# A nanobody interface with transcriptional coactivator p15, one step at a time

The starting design was a 124-residue nanobody (VHH) that sat against its target using all three CDRs and part of its framework. The target was a Pancrustacea protein containing the C-terminal domain of transcriptional coactivator p15 (PC4).

Target sequence: MPCQGLERNPPAEKKAKMADRTNDKEPTWVLQGKKLLKVREFKGKVYVDIREFYEKNGELLPGKKGISLTPEQWRKLLSVGEEVNETVSSMC

Starting nanobody: QVQLQESGGGLVQPGGSLRLSCAASGFTFGVLQESWVRQAPGEGREWVSDIDVRGGTKFYADSVKGRFTIARDNVKNTLYLLMDSLKSDDTAVYYCARIALEVYGGETSVKLHWGQGTQVTVSS

This is the structural model for those sequences.
């Protein structure tokens, strides 16, 4: 399958994911390789940061390539997710 | 400290197959992703395949799609890379890698742990 999507694994993990993420000071997910998604706070505001990280002395640090989304922008992204996924699948 | 140890490399003819293993020992928490990364002589590191810790999403580089399979045995805490239809371009040192969260004094950092590597040589 050349385009990797959500595949045959059990469908629902929403509750466990959310509970686990609330215990971190900076909740983090790995999208692929060293591309990470973090939920972070800056000057009292919350952002969803999607960014390429680089390795320094065994630590991954944020690189220059990325984007920070406000919660509203993140929710907009989710709202188009199924349509985007269908489009991606049609182009594979 | 996490210690990662690869095995299963060797010399194989083109078209052949190998299974690499990566055994993890030591303590860690917050493991997010496990990966196979390879480095050919004189080249940078290439991320070949990733697996989400919960056994969900898998990724393969275009260079290996359809030929390599990543898998994880949670009981043995062992990561595998099944390599089929090997080509000379697959010759490299193969490392397993782990991305994990680590907390020190209330501070969270993302750590990248590397194994020692295992040599794969594809030659006629």
């Amino acid at each position: 399958m050349p385009c990797q999507g959500l595949e045959r694994n059990p469908p629902a993990e929403k509750k466990a994911k959310m509970a686990d993420r609330t215990n971190d000071k900076e909740p983090t997910w790995v999208l692929q390789g060293k591309k990470l998604l973090k939920v972070r706070e800056f000057k009292g505001k919350v952002y969803v940061d999607i960014r390429e990280f680089y390795e320094k002395n065994g630590e991954l640090l944020p690189g220059k390539k990325g984007i920070s989304l406000t919660p509203e922008q993140w929710r907009k992204l989710l709202s188009v997710g199924e349509e985007v996924n269908e489009t991606v699948s049609s182009m594979c | 400290q996490v210690q990662l140890q690869e095995s299963g490399g060797g010399l194989v003819q083109p078209g052949g197959s190998l299974r690499l293993s990566c055994a993890a020992s030591g303590f860690t928490f917050g493991v997010l992703q496990e990966s196979w990364v390879r480095q050919a002589p004189g080249e940078g590191r290439e991320w070949v395949s990733d697996i989400d810790v919960r056994g969900g999403t898998k990724f393969y580089a275009d260079s290996v799609k359809g030929r390599f399979t990543i898998a994880r045995d949670n009981v043995k805490n062992t990561l595998y890379l099944l390599m089929d239809s090997l080509k000379s371009d697959d010759t490299a040192v193969y490392y397993c890698a782990r991305i994990a969260l680590e907390v020190y004094g209330g501070e969270t950092s993302v750590k990248l742990h590397w194994g020692q590597g295992t040599q794969v040589t594809v030659s006629s």

Numbering runs sequentially along each chain and follows no antibody scheme. Every structure and every judgment about binding here was computed, and none was measured.

In CDR1, L32 rested on target strand residues T28 and V30, while D50 in CDR2 hydrogen-bonded to target Q32 and the backbone of target G33. CDR3 gathered I99, V110 and L112 around target L60. Two framework tryptophans joined in, W47 against target G33 and K34, and W114 against target E55.

Each step made one or more replacements in the incumbent, the best nanobody so far, and was compared with it.

## CDR1 and CDR2

Step 1 changed L to N at position 32, and predicted affinity fell. Leucine had covered target T28 and V30, whereas the asparagine variant could not be placed reliably. A polar amide was probably a poor partner for those methyl-bearing side chains.

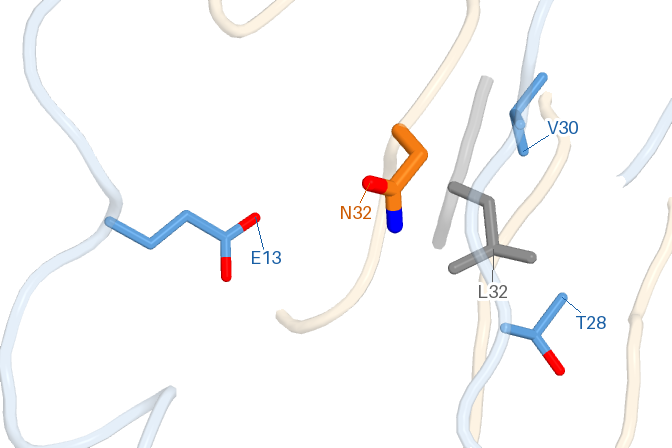
L to N at position 32 near target E13, T28 and V30, with the old side chain in gray, the new one in orange and target residues in blue. In every panel, a dashed line is a polar contact in that particular model; the text follows the consensus of the predictions, so the two can differ.

Step 2, R to M at position 54, scored far below the incumbent. R54 had no consistent target contact, and the variant's binding mode was uncertain, so contacts did not explain the loss.

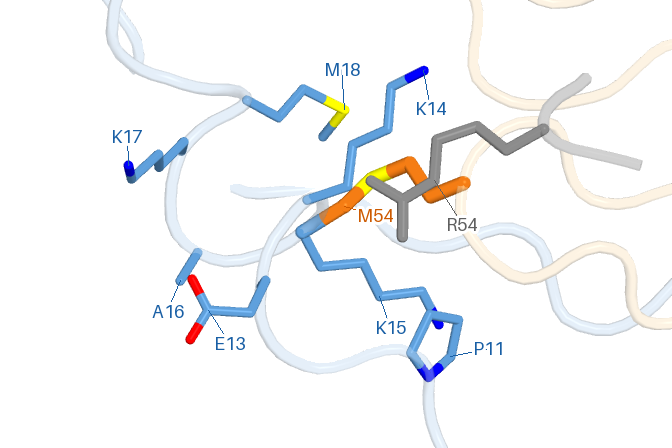
R to M at position 54, with target residues including E13, K15 and M18.

Step 3 combined L to T at position 32, D to A at position 50 and T to N at position 57, and was computed to be strongly unfavorable. No dependable arrangement emerged. Threonine offered target T28 and V30 less nonpolar surface than leucine, and alanine could not make the hydrogen bonds of D50. Either could have mattered, though neither was isolated. Binder T57 had only brushed target L6, E7 and N9.

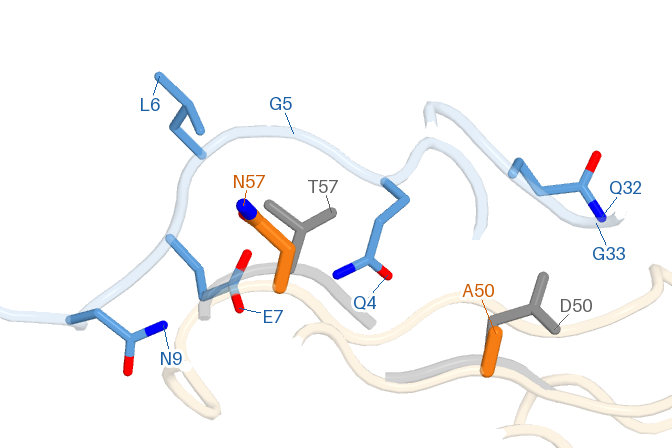
T to N at position 57 and D to A at position 50, overlaid on the earlier pose near target N9, Q32 and G33.

## Along CDR3

Step 4 changed L to T at position 101, with little effect on predicted affinity. Leucine had leaned on target T28, which threonine only grazed. The nanobody shifted, so that its T108 gained a hydrogen bond to target D24 while its S109 left target E59. These gains and losses may have offset each other, and the incumbent stayed.

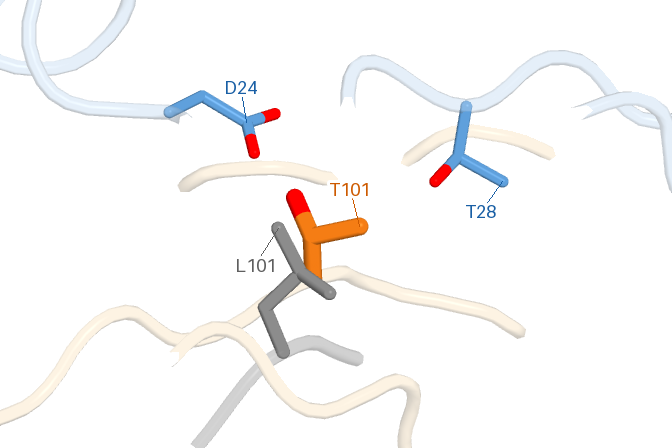
L to T at position 101, beside target D24 and T28.

With V to E at position 110 in step 5, predicted affinity fell sharply. Valine had nestled against target L36 and L60 while its backbone hydrogen-bonded to that of L60. The variant had no trustworthy placement, plausibly because burying a carboxylate between leucines is costly.

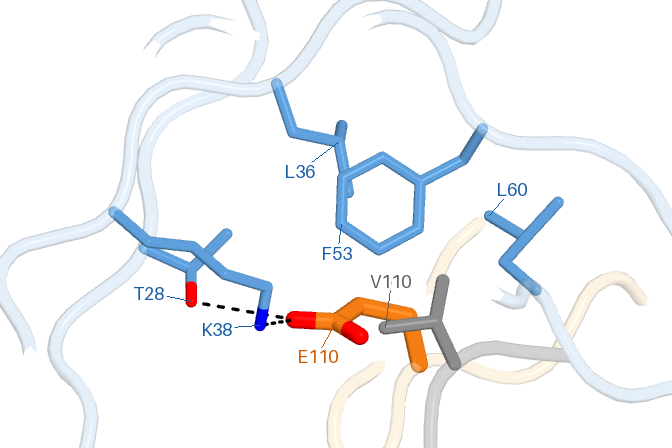
V to E at position 110, among target L36, K38, F53 and L60.

In step 6, E to R at position 107, predicted affinity rose, and the variant became the incumbent. The nanobody moved on the target, but neither side chain held a lasting contact. Reversing the charge may have suited acidic target residues such as E59, though the contacts here gave no direct explanation.

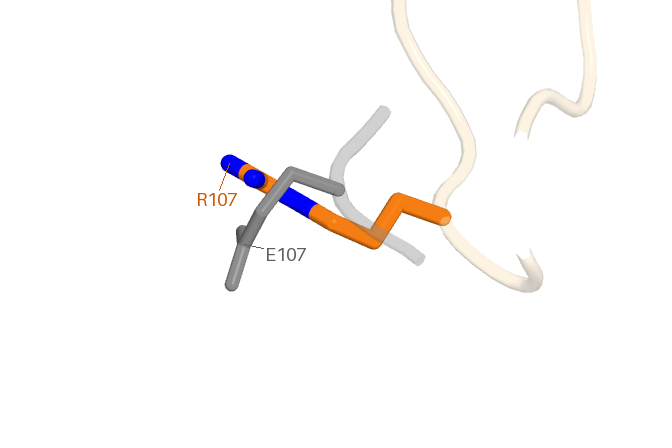
E to R at position 107, with no target residue near enough to draw.

## Around the target strands and their flanking loops

Step 7 changed L to Y at position 32 and scored below the incumbent. Tyrosine kept target T28 and hydrogen-bonded to target D24, but gave up target V30. In the shifted complex, binder Q33 lost its bond to target G33, binder L101 left target T28, and binder V110 left target L36. The larger ring seemed to gain one polar contact at the expense of the surrounding fit.

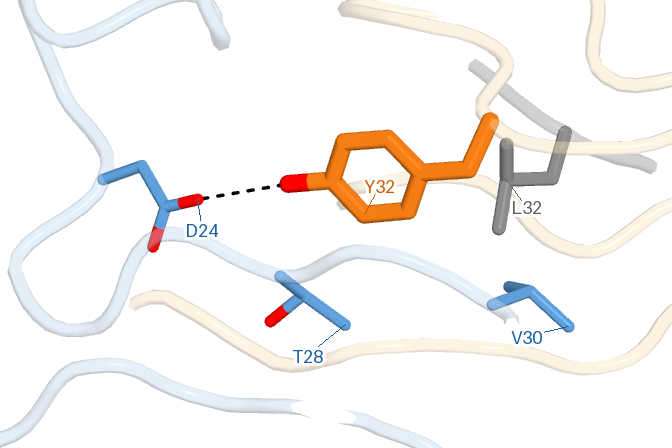
L to Y at position 32, with target D24, T28 and V30.

Step 8 brought together F to V at position 29, D to G at position 50 and I to L at position 99. Predicted affinity fell steeply, and the complex was poorly defined. In the incumbent, F29 had lain against target M18, D50 had bonded to target Q32 and G33, and I99 had bridged target V30 and L60. Both variants lacking D50 had fared badly, but each carried other replacements that could share the blame.

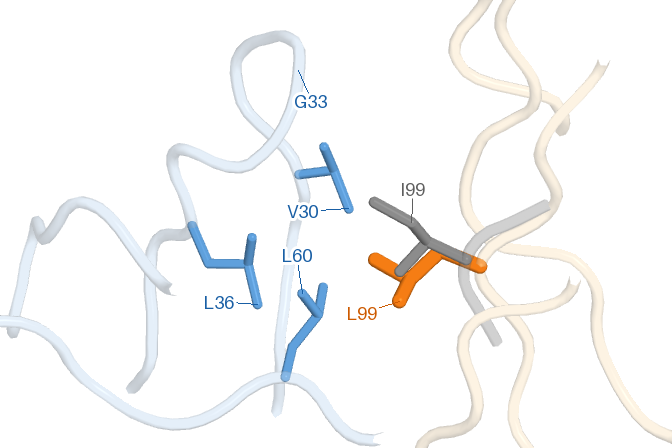
I to L at position 99, overlaid on the earlier pose with target V30, G33, L36 and L60.

Step 9, V to W at position 110, was computed to be highly unfavorable. Valine's fit against target L36 and L60 gave way to an uncertain placement. Taken with the glutamate result, this suggested a site that needed a side chain both nonpolar and compact.

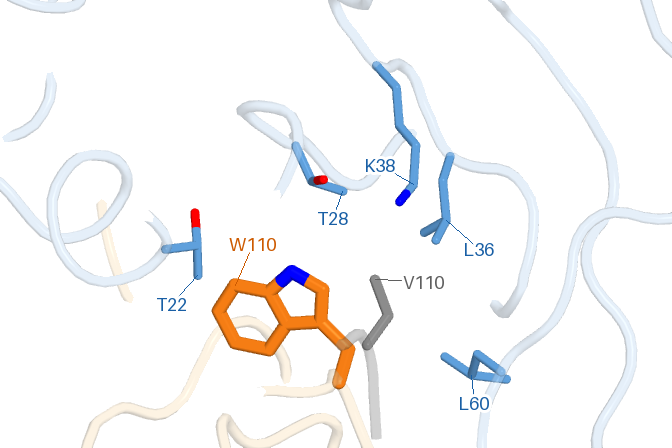
V to W at position 110, near target T28, L36, K38 and L60.

Step 10 changed F to P at position 29 and scored about level with the incumbent, which was retained. The nanobody shifted, and proline made no regular contact in place of the one with target M18. That contact therefore looked dispensable, which pointed suspicion in step 8 toward binder positions 50 and 99.

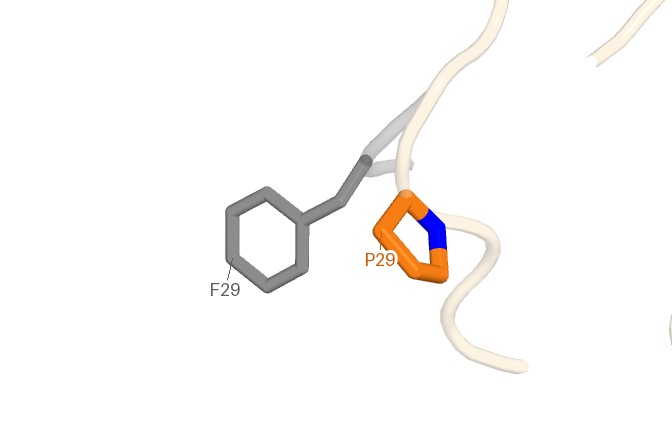
F to P at position 29, with the old binder overlaid on the new pose and no target residue in drawing range.

Predicted affinity dropped a long way in step 11, L to T at position 112. Leucine had pressed against target E55 and L60, with a main-chain hydrogen bond to target G58. The variant could not be positioned with confidence, perhaps because threonine was too short and polar to support that packing.

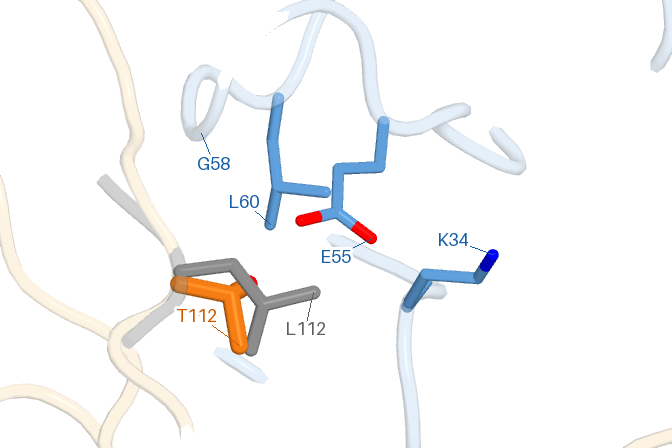
L to T at position 112, overlaid on the earlier pose with target K34, E55, G58 and L60.

Step 12, R to K at position 54, was computed to be roughly neutral and was not kept. In this incumbent, arginine hydrogen-bonded to the backbone of target T28, whereas lysine lay against target D20 and formed a salt bridge with it. Since methionine had done so poorly in the starting design, positive charge may have mattered more here than any particular partner.

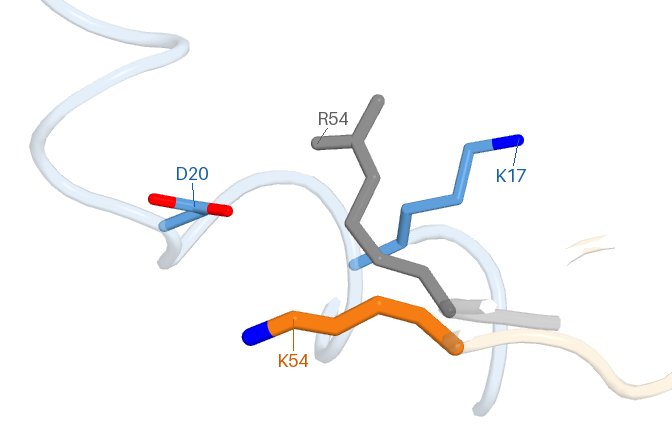
R to K at position 54 near target K17 and D20, with the old binder overlaid on the new pose.

Step 13 joined G to T at position 30, T to L at position 108 and V to E at position 110, and scored far below the incumbent. No reliable complex resulted. Binder G30 had only skimmed target T22, and binder T108 had no regular partner. Glutamate at position 110 had been very damaging alone, so placing it by target L36 and L60 was probably enough to explain this result.

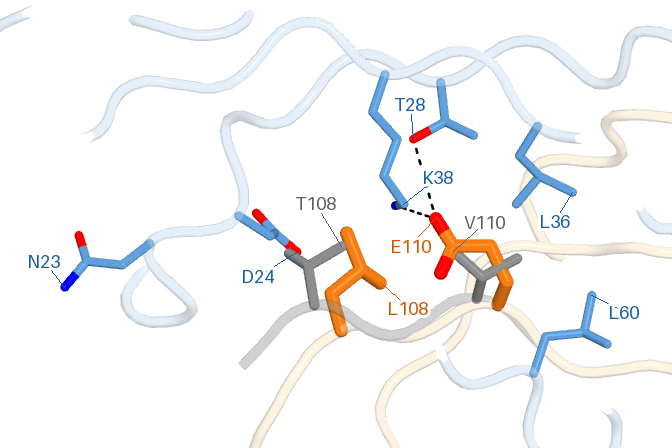
V to E at position 110 and T to L at position 108, with target D24, L36, K38 and L60.

Step 14 changed Q to T at position 33 and scored above the incumbent, so it was carried forward with R107. Glutamine had touched target V30 and hydrogen-bonded to the backbone of target G33, while threonine kept only the V30 contact. A short, branched side chain may have supplied that packing with less flexibility to lose, outweighing the missing bond.

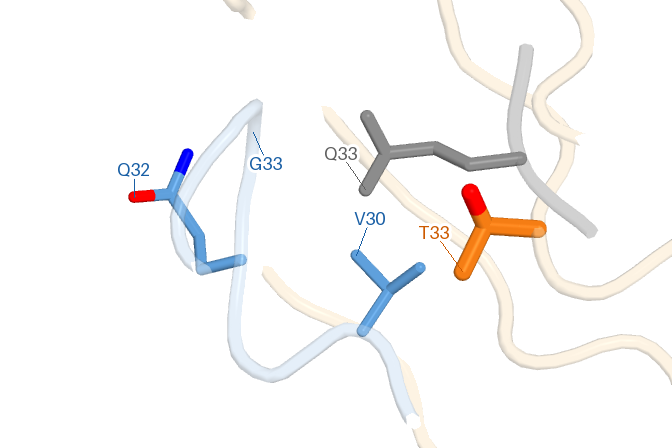
Q to T at position 33, beside target V30, Q32 and G33.

Step 15 made three replacements: L to F at position 32, R to Y at position 107 and L to I at position 112. Predicted affinity fell heavily, with no convincing placement. Binder R107 had been only marginally in touch with target E59, but L32 had covered target T28 and V30, and L112 had covered target E55 and L60. Both leucine sites stayed hydrophobic, so altered shape was a plausible cause, though no single replacement could be blamed.

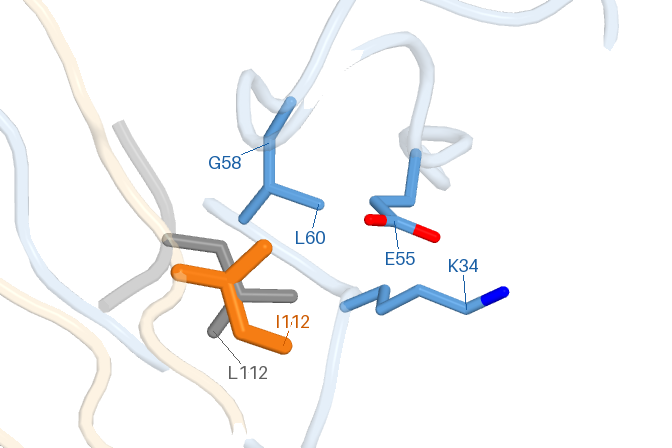
L to I at position 112, among target K34, E55, G58 and L60.

## The CDR2 and CDR3 edges

Step 16 combined G to T at position 55, T to F at position 57 and V to T at position 103. The set was computed to be favorable, and all three entered the incumbent. Two CDR2 positions that had lacked steady partners now met the target's N-terminal loop, T55 at target A12 and F57 at target N9. The backbone of binder K58 also gained a hydrogen bond to N9. Binder position 103 stayed peripheral, grazing target T22 but no longer K25. The broader CDR2 contact was a plausible reason for the gain, but the credit belonged to the set.

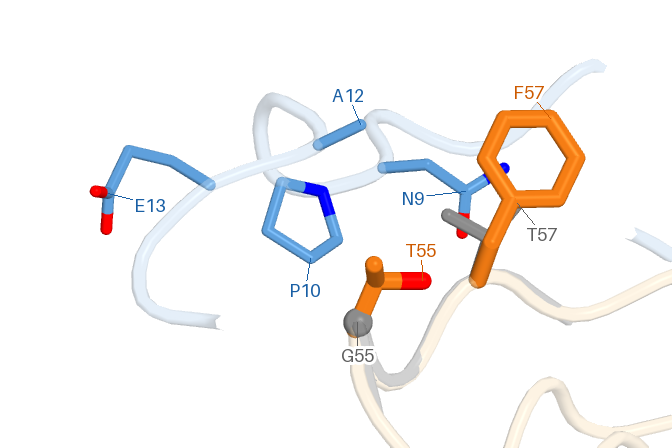
G to T at position 55 and T to F at position 57 near target N9, P10 and A12, with the old binder overlaid on the new pose.

In step 17, F to N at position 59, L to Y at position 101 and S to N at position 109 together lowered predicted affinity. Each new side chain made a hydrogen bond: N59 to the backbone of target L31, Y101 to the backbone of target T28, and N109 to target E59. Position 101 also traded target T22 and N23 for K25. The nanobody shifted and picked up some packing elsewhere, but its D50 lost the bond to target Q32, and its F57 and K58 both let go of target N9. The new contacts apparently did not repay those losses.

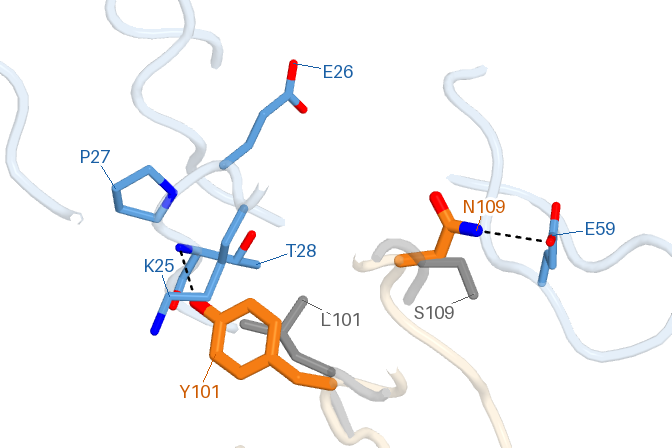
L to Y at position 101 and S to N at position 109 near target K25, T28 and E59, with the old binder overlaid on the new pose.

Step 18 changed F to G at position 29, F to Y at position 57 and Y to V at position 104. Predicted affinity held steady, and the incumbent remained. Tyrosine lay on target N9 as phenylalanine had, suggesting that either ring would serve. Binder positions 29 and 104 had little or no target contact before or after.

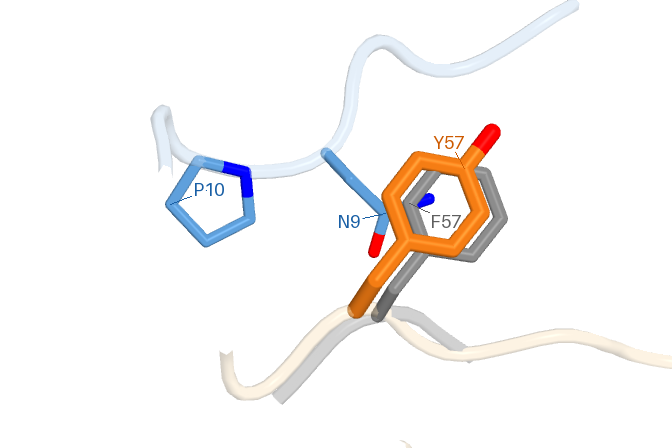
F to Y at position 57, beside target N9 and P10.

Step 19 combined R to H at position 107, T to E at position 108 and S to T at position 109, scored on a par with the incumbent, and was not adopted. Histidine lost the salt bridge that R107 by then made with target E59, while T109 kept serine's contact with E59. Binder T108 had rested on target E26, whereas E108 lay against target D24 and K25 and bonded to the backbone of K25 and E26. Binder L101 moved from target T22 and N23 to D24, and the backbone of binder G106 gained a bond to K25. The added bonds may have been balanced by the lost salt bridge and by repulsion between E108 and target D24.

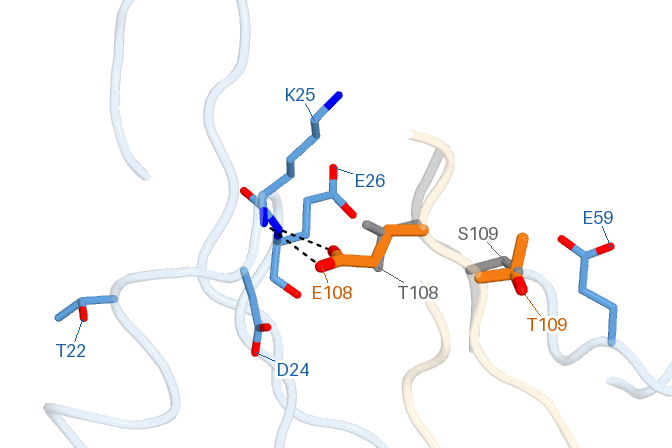
T to E at position 108 and S to T at position 109, with target D24, K25, E26 and E59.

## The whole interface

The best design overall came from step 16, and its predicted affinity was far above that of the start. It carried Q to T at position 33, G to T at position 55, T to F at position 57, V to T at position 103 and E to R at position 107.

Final nanobody: QVQLQESGGGLVQPGGSLRLSCAASGFTFGVLTESWVRQAPGEGREWVSDIDVRTGFKFYADSVKGRFTIARDNVKNTLYLLMDSLKSDDTAVYYCARIALETYGGRTSVKLHWGQGTQVTVSS

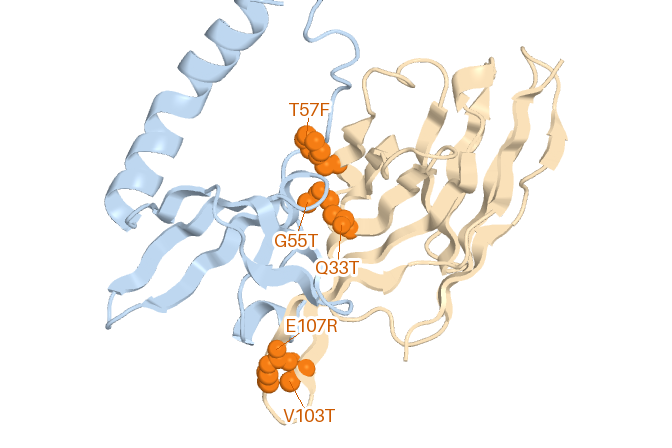
The whole final complex, with the target in pale blue, the binder in pale orange and side chains that differ from the start as orange spheres.

Above all, the predictions favored well-fitted aliphatic side chains on the target's strands: binder L32 on target T28 and V30, V110 on target L36 and L60, and L112 on target E55 and L60. The latter two also paired their backbones with the target's. Binder I99 and D50 looked worth preserving, although they were changed only in combinations, and the framework contacts of W47 and W114 went untested.

Around that core, the predictions favored threonine at binder position 33, a positive side chain at 54 and arginine over glutamate at 107. They also favored T55, F57 and T103 as a set, which extended CDR2 onto target N9 and A12. Binder position 29 was comparatively forgiving. The replacements to avoid were polar or aromatic ones at 32, acidic or bulky ones at 110, a short polar one at 112, and those that added hydrogen bonds while pulling established contacts apart.